# Fitting a nanobody to the UPF0235 protein FJR47_04130

An exposed β-sheet asks a binder to satisfy backbone hydrogen-bonding groups while fitting around the side chains between them. The site on this target, the UPF0235 protein FJR47_04130 from Sulfurimonas, combined strands and loops bearing acidic, basic and hydrophobic residues. All structures and outcomes here were computed, and none was checked by experiment.

Target sequence: MKARDLECIFYEWDRDVLVLNILGTPAAKRDVIGKVRGNQLKVSVKAQPEGGRATDYMVSFLAKEFGVSASNIEVVYGRESIHKQLRIKAPKKLPKVIEYK

Starting nanobody: QVQLVESGGGLVQAGGSLRLSCTASGRTLGNFAIAWFRQAPGKEREFLATVTWRDGETYYMDSVKGRFTISRDKGKNTVYLQMDSLKPEDTAVYYCTAYNLGRFGREYWGQGTQVTVSS

Predicted complex (target, then binder):
């Protein structure tokens, strides 16, 4: 079994849309895109876990990291969960663990 | 479609143990994450623990780490939550959740099972 195959599972390209599986960590000391954990990318944010507020904060943080406006990020599920799936339309920047299509 | 059915809830004395089960039906849980949440009356839902179905990787909130253990049995299509050293504060409805990590992801919730811890 190849380690790269496991890492590629946490994201998929749907044409120019990046589908990204996230394990969210609220109330962290820093906003950071962390390591891949199985089928998900860890993302930490300083926002507290209250309803959908941490998710809105995370979307704003990721919009900057991926070089898009927040309106180009769709929360497919997990607005009130640490398990989230996002669809990011036409990202202009990518973390090193994600390959361009 | 995935259907999730929780079982194993009930009344238990403080300090006791309980094992919750969550059985999935409808399809195999290939590229899924499975989690347990709880909700006490008047409180927001609280994430507790999660396991990835394929790889078995786990993650726990600090509030339950050391007392609760999440596990899965692929042969029975079932995820468990072993709860030890139970406290009255653990009284809540416990929900099993599943997250499809594929391209068109979806989240599924069970109906919940009541856990009541008496002092």

Numbering ran sequentially along each chain, not by an antibody scheme. Every replacement was in the binder, and each variant was compared with the baseline, the best design up to then.

## Tyrosine 99 to arginine, arginine 103 to glycine

The modelled interface deteriorated sharply, and the binder could not be placed reliably. In CDR3, Tyr99 had rested against target Tyr77, Ser81 and His83, hydrogen-bonding to the serine, while Arg103 had formed salt bridges with target Glu12 and Asp14. Losing either the ring or that charge pairing could have been responsible.

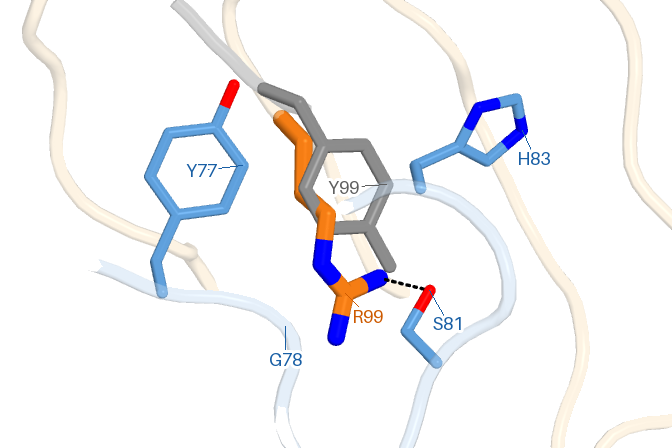
Tyrosine 99 to arginine near target Tyr77, Ser81 and His83, with the old side chain gray, the new one orange and the target blue. Here and below, any dashes link polar atoms that lie close in one sampled model; some don't hold up in repeat predictions, and the text doesn't count them.

## Asparagine 31 to glutamate, phenylalanine 104 to serine, glutamate 107 to asparagine

Predicted affinity fell steeply, and no dependable binding arrangement emerged. Asn31 in CDR1 had hydrogen-bonded to target Asn39. In CDR3, Phe104 had only grazed the target, whereas Glu107 had lain against target Tyr77 and bonded to the Gly78 backbone, which a shorter asparagine might not reach.

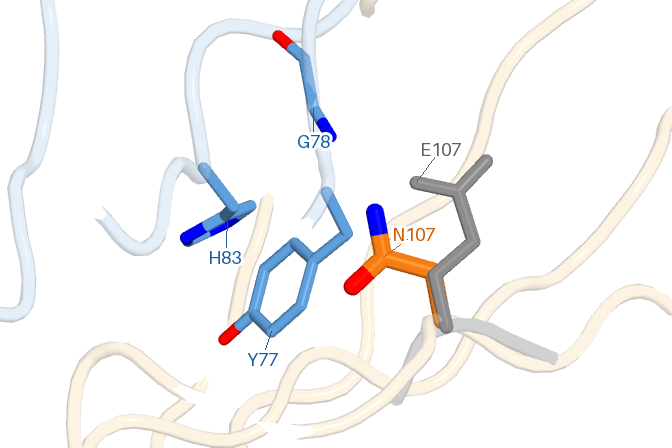
Glutamate 107 to asparagine, overlaid on the earlier pose near target Tyr77, Gly78 and His83.

## Glutamate 57 to aspartate, leucine 101 to phenylalanine

The modelled interface improved, making this the new baseline. In CDR2, Asp57 traded the glutamate's hydrogen bond to the target Gly38 backbone for a salt bridge with target Arg37. In CDR3, Phe101 kept the backbone bond to target Asn21 and the packing against Asn21 and Gln40, and also reached Asn39. Charge pairing and broader coverage were both plausible contributors.

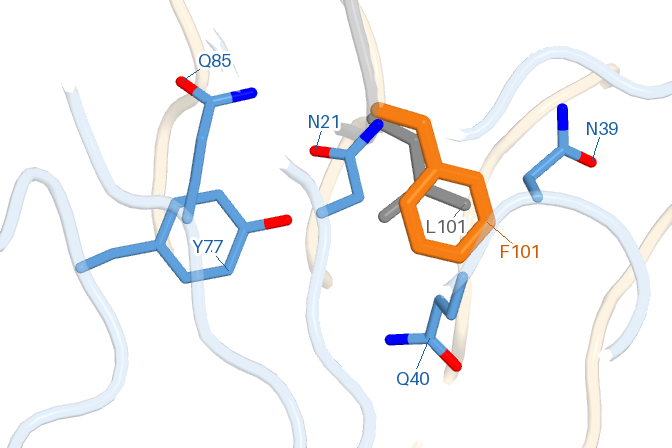
Leucine 101 to phenylalanine beside target Asn21, Asn39 and Gln40.

## Alanine 35 to leucine, threonine 50 to aspartate, phenylalanine 101 to threonine

This variant was expected to reduce affinity greatly, and its placement was uncertain. Target His83 had been brushed by Ala35 of CDR1 and hydrogen-bonded by Thr50 of CDR2, so added bulk and charge may have disturbed its surroundings. Threonine at 101 also offered much less surface than the ring.

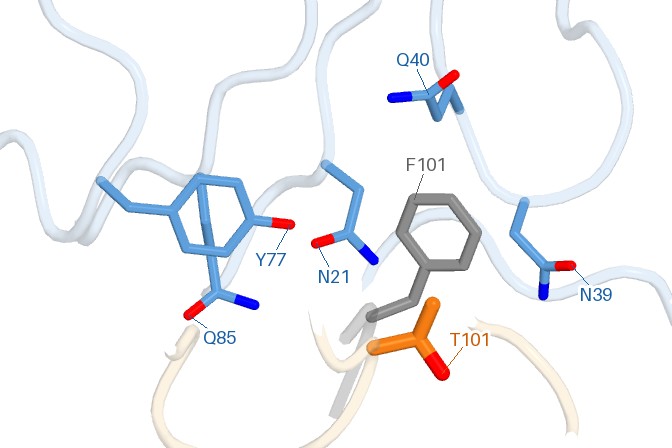
Phenylalanine 101 to threonine, overlaid on the earlier pose near target Asn21, Asn39 and Gln40.

## Phenylalanine 101 to leucine, phenylalanine 104 to arginine

The modelled interface deteriorated. Leu101 kept its backbone bond but no longer reached target Asn39, and Arg104 brought a positive charge close to target Arg87. New CDR2 contacts with target Gly38 and Leu23 evidently did not compensate.

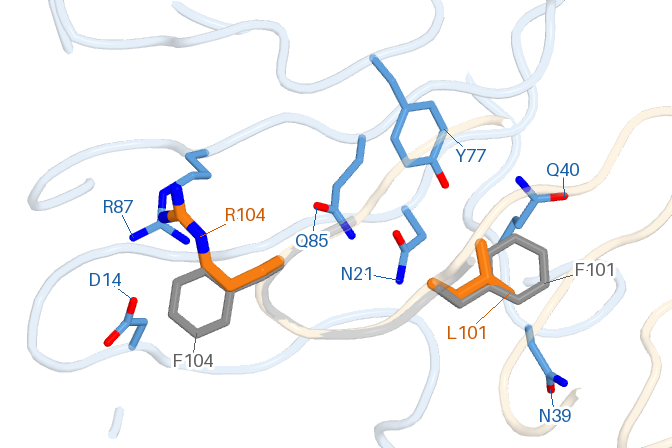
Phenylalanine 101 to leucine and phenylalanine 104 to arginine, with target Asn21, Asn39, Gln40 and Arg87.

## Tyrosine 99 to phenylalanine, asparagine 100 to serine, phenylalanine 101 to leucine

A large drop in predicted affinity followed. Phe99 still met target Tyr77 and His83 but, lacking a hydroxyl, lost Ser81. Ser100 kept the backbone bond to target Tyr77, and Leu101 retained the ring's partners. The missing hydroxyl was a reasonable suspect, although binder Ala33 also slipped off target His83.

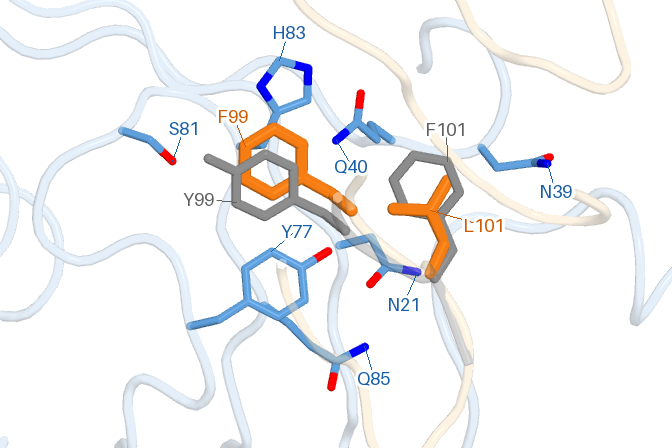
Tyrosine 99 to phenylalanine and phenylalanine 101 to leucine, with target Asn21, Tyr77, Ser81 and His83.

## Threonine 52 to isoleucine, phenylalanine 104 to arginine

These replacements were expected to enhance affinity and entered the baseline. Ile52 in CDR2 lightly touched target Gln40 and His83, where threonine had made no lasting contact. Binder Phe37, Phe47 and Thr50 gained packing against target Glu80, Ser81 and Ile82, respectively. Arg104 again sat near target Arg87, so a snugger fit along that loop may have outweighed any repulsion.

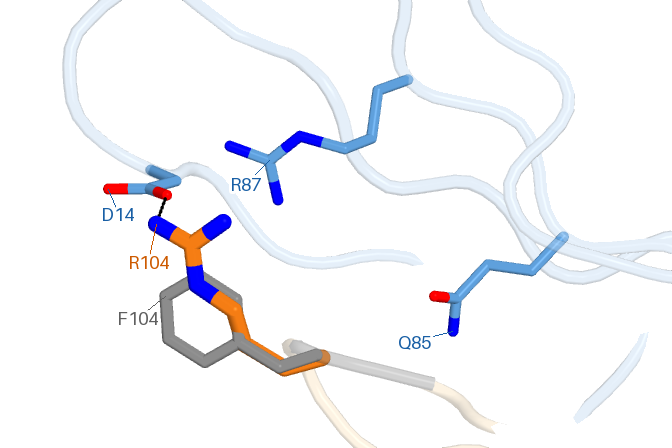
Phenylalanine 104 to arginine near target Asp14, Gln85 and Arg87.

## Arginine 54 to isoleucine, arginine 106 to lysine

Predicted affinity declined. Ile54 in CDR2 met target Cys8, as arginine had, and Lys106 in CDR3 still only skimmed target Tyr77. These local contacts explained little. Despite new hydrogen bonds elsewhere, binder Phe47 and Thr50 lost their recently gained packing against target Ser81 and Ile82.

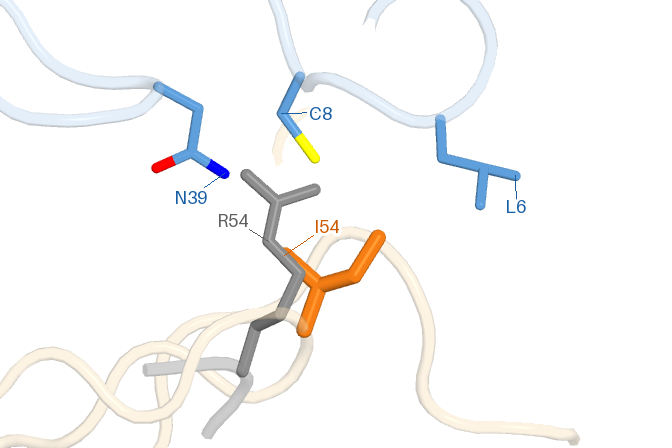
Arginine 54 to isoleucine near target Leu6, Cys8 and Asn39.

## Arginine 104 to phenylalanine, arginine 106 to lysine

The modelled interface was about as good as before, and the baseline stayed. Phe104 removed the like-charge pairing with target Arg87, but both new side chains remained marginal to the site. This suggested that the earlier gain owed more to Ile52 than to Arg104.

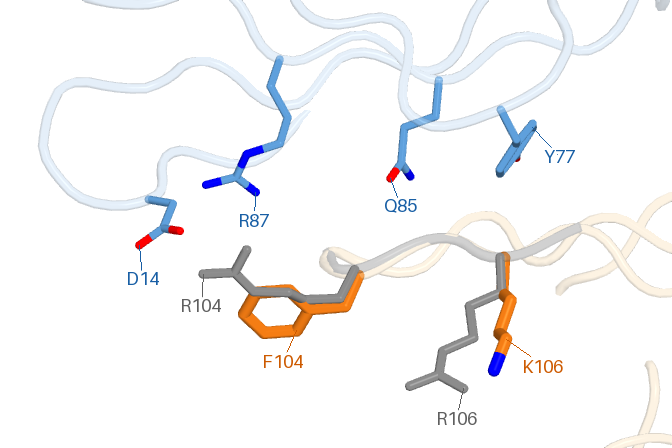
Arginine 104 to phenylalanine and arginine 106 to lysine, with target Asp14, Tyr77 and Arg87.

## Leucine 29 to serine, arginine 54 to isoleucine

Here the modelled interface deteriorated markedly. Neither residue at 29, in CDR1, made lasting target contact, and position 54 moved from target Cys8 to Leu6. Packing along target Glu80, Ser81 and Ile82 thinned. Leu29 may have supported the binder's own loop, though Ile54 could have shared the blame.

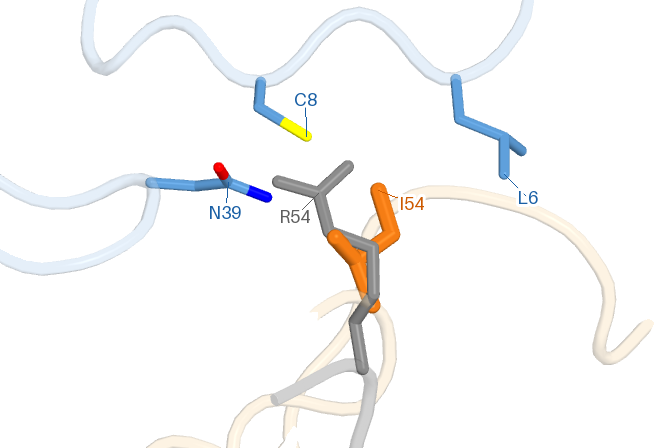
Arginine 54 to isoleucine beside target Leu6 and Cys8.

## Tyrosine 99 to isoleucine, phenylalanine 101 to serine, arginine 104 to lysine

Expected affinity dropped heavily, with no trustworthy model of the complex. Lys104 conserved a charge, but the other replacements removed the rings facing target Tyr77 and His83 on one side and Asn21 and Gln40 on the other, probably the greater loss.

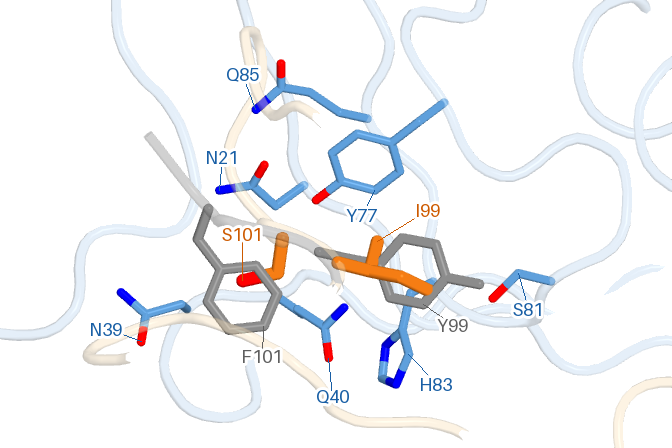
Tyrosine 99 to isoleucine and phenylalanine 101 to serine, overlaid on the earlier pose near target Asn21, Gln40, Tyr77 and His83.

## Asparagine 100 to glutamine, arginine 106 to lysine

The modelled interface deteriorated greatly. Gln100 preserved the backbone bond to target Tyr77, and Lys106 stayed peripheral, so the direct contacts did not explain it. Elsewhere, binder Arg54 gained a salt bridge with target Glu7, but packing against target Leu23, Ser81 and Ile82 diminished.

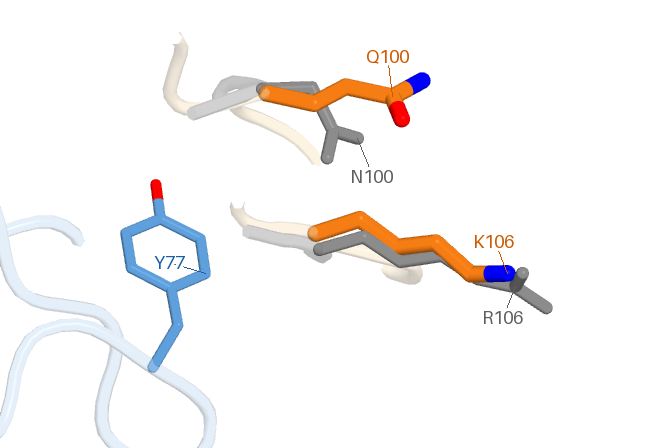
Asparagine 100 to glutamine and arginine 106 to lysine around target Tyr77.

## Phenylalanine 101 to histidine, arginine 103 to asparagine

Predicted affinity was far lower, and the binder's position became unclear. Histidine offered a smaller, more polar ring to target Asn21, Asn39 and Gln40, while neutral asparagine could not replace the salt bridge with target Glu12.

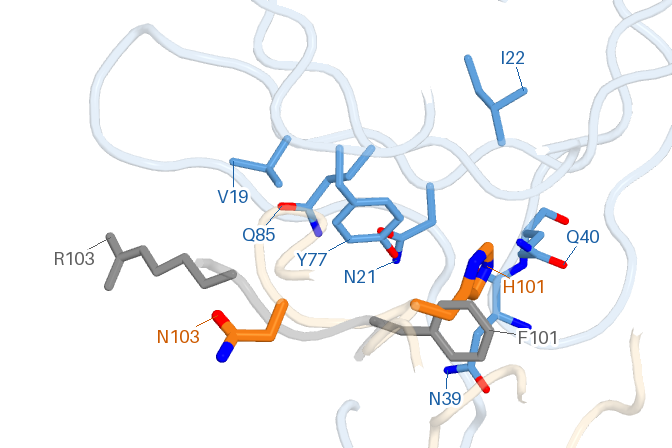
Phenylalanine 101 to histidine and arginine 103 to asparagine, overlaid on the earlier pose near target Val19, Asn21 and Gln40.

## Asparagine 100 to serine, arginine 104 to tyrosine

Expected affinity was essentially unchanged, so the baseline stood. Ser100 maintained the backbone bond to target Tyr77, and Tyr104 exchanged the nearby like charge for a hydrogen bond with target Asp14. Binder Thr50 and Tyr59 lost target Ile82, perhaps cancelling any benefit.

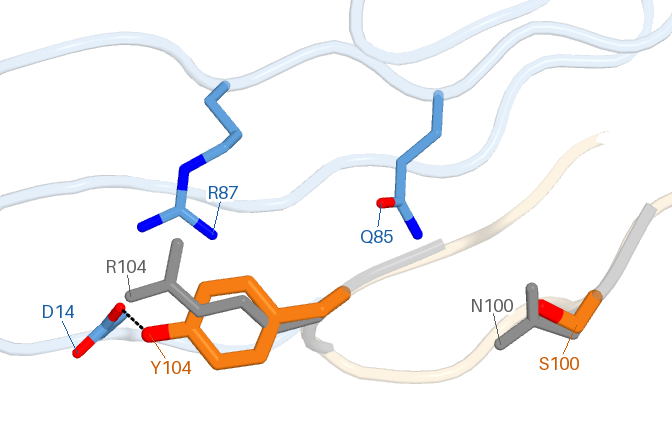
Asparagine 100 to serine and arginine 104 to tyrosine, with target Asp14, Gln85 and Arg87.

## Isoleucine 52 to phenylalanine, tyrosine 59 to serine

This CDR2 pair was expected to reduce affinity. Phe52 reached target Leu23, Arg37 and His83, but Ser59 gave up the tyrosine's hold on Leu23 and Ile82. Binder Gly105 also lost its backbone bond to target Gln85. A new ring at 52 apparently could not stand in for the one at 59.

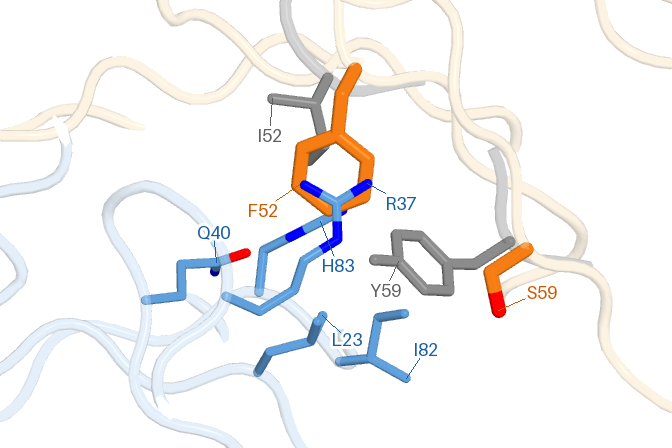
Isoleucine 52 to phenylalanine and tyrosine 59 to serine, with target Leu23, Arg37, Ile82 and His83.

## Phenylalanine 101 to leucine, arginine 103 to lysine, glycine 105 to phenylalanine

The modelled interface deteriorated severely, leaving no credible docked structure. Leu101 was smaller, and Lys103 kept the charge facing target Glu12 but lacked arginine's forked hydrogen-bonding group. Gly105 had bonded to target Gln85 through its backbone, in a conformation that a bulky residue might not allow.

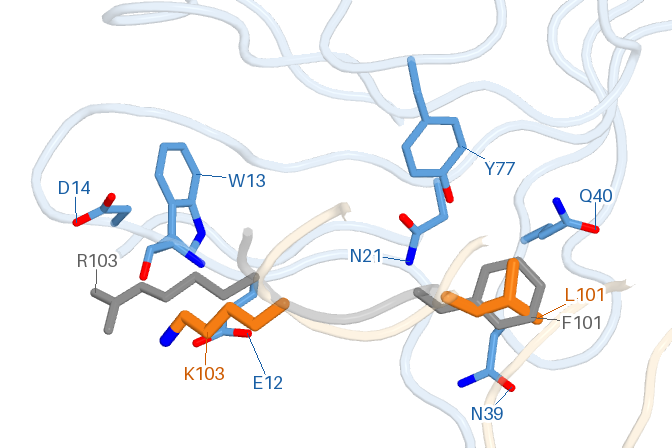
Phenylalanine 101 to leucine and arginine 103 to lysine, overlaid on the earlier pose near target Glu12, Asp14 and Asn21.

## Asparagine 31 to isoleucine, asparagine 100 to glutamine, arginine 106 to lysine

The modelled interface improved, and all three replacements joined the baseline. Gln100 and Lys106 without Ile31 had fared very poorly, so Ile31 made the difference in this combination.

Its effect seemed indirect. Asn31 had by then only brushed target Asn39, and Ile31 made no lasting contact, but neighbouring Phe32 now lay against target Asn21, Asn39 and Gln40. Binder Phe101 gave up Asn39, Gln40 and its backbone bond to Asn21, and rested against target Phe10, Tyr11 and Val19, a more hydrophobic setting for its ring. Positions 100 and 106 kept their contacts with target Tyr77.

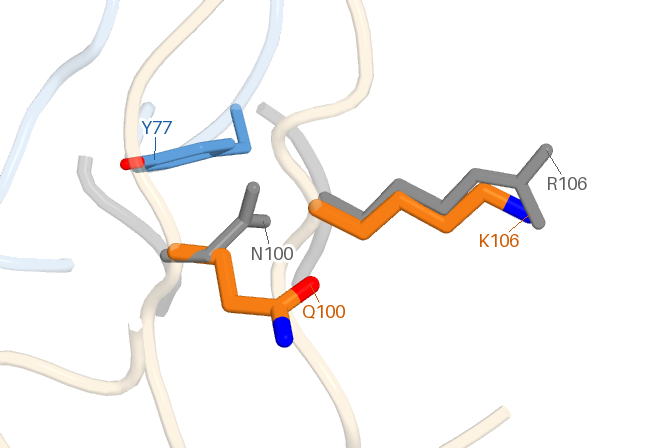
Asparagine 100 to glutamine and arginine 106 to lysine beside target Tyr77.

## Phenylalanine 32 to methionine, tyrosine 59 to phenylalanine

Predicted affinity decreased. Met32 retained target Asn21, Asn39 and Gln40 but missed His83, while Phe59 kept target Ile82 and lost Leu23. Binder Phe101 moved back toward target Asn39, leaving the hydrophobic patch. A rigid ring at 32 may have helped hold it there.

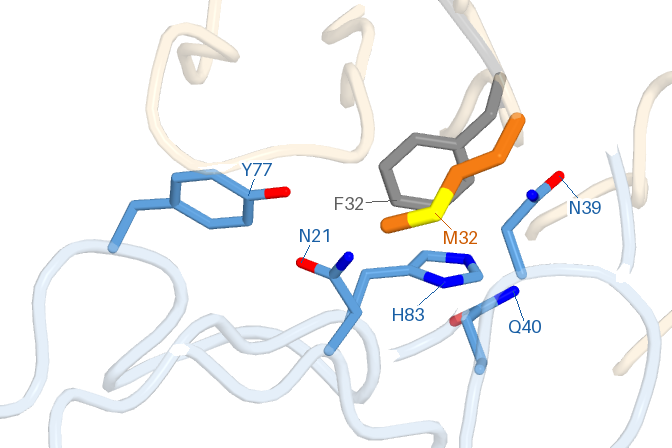
Phenylalanine 32 to methionine among target Asn21, Asn39, Gln40 and His83.

## Tyrosine 99 to threonine, arginine 103 to leucine

The modelled interface deteriorated substantially. Thr99 still touched target Tyr77 but lost Ser81 and His83. Leu103 kept a backbone bond to target Glu12 and lay against Glu12, Asp14 and Val19, yet could form no salt bridge. Binder Phe101 also withdrew from target Phe10 and Tyr11.

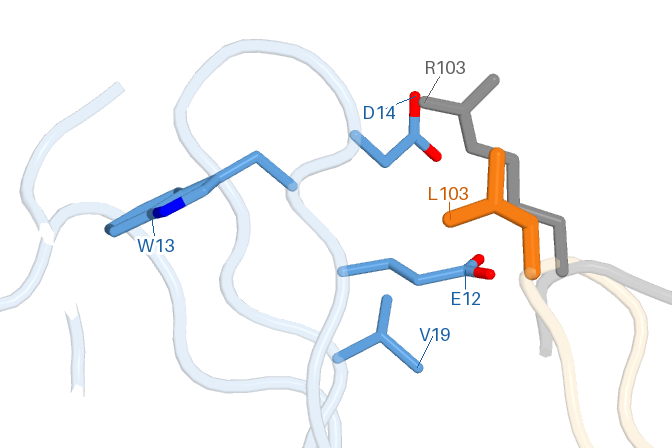
Arginine 103 to leucine beside target Glu12, Asp14 and Val19.

## The resulting design

The best design overall carried Ile31, Ile52, Asp57, Gln100, Phe101, Arg104 and Lys106. Its interface was confidently modelled and was predicted to be far better than the starting one.

Final nanobody: QVQLVESGGGLVQAGGSLRLSCTASGRTLGIFAIAWFRQAPGKEREFLATVIWRDGDTYYMDSVKGRFTISRDKGKNTVYLQMDSLKPEDTAVYYCTAYQFGRRGKEYWGQGTQVTVSS

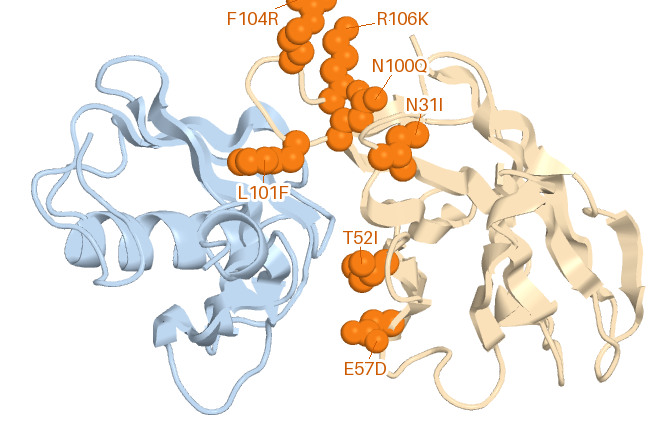
The final complex, with the target pale blue, the binder pale orange and side chains differing from the start as orange spheres.

## What this target wants from a binder

The predictions favored aromatic rings at binder positions 32, 99 and 101: phenylalanine over target Asn21, Asn39 and Gln40, tyrosine between Tyr77, Ser81 and His83, and phenylalanine against Phe10, Tyr11 and Val19. They also favored complementary charges, with Arg103 facing target Glu12 and Asp14, and Asp57 facing target Arg37.

Binder Phe37, Phe47, Thr50 and Tyr59 covered the target stretch from Glu80 to His83, and thinner packing there often accompanied poorer predictions. Isoleucines at 31 and 52 appeared to help indirectly. Position 100 bonded through its backbone, with side-chain effects that depended on context, while 104 and 106 looked comparatively tolerant.

The predictions argued against replacing Tyr99, Phe101 or Arg103, stripping the ring from 32 or 59, or crowding Gly105 and target His83. Because replacements always came in groups, these preferences remained inferences, best supported where they recurred across variants.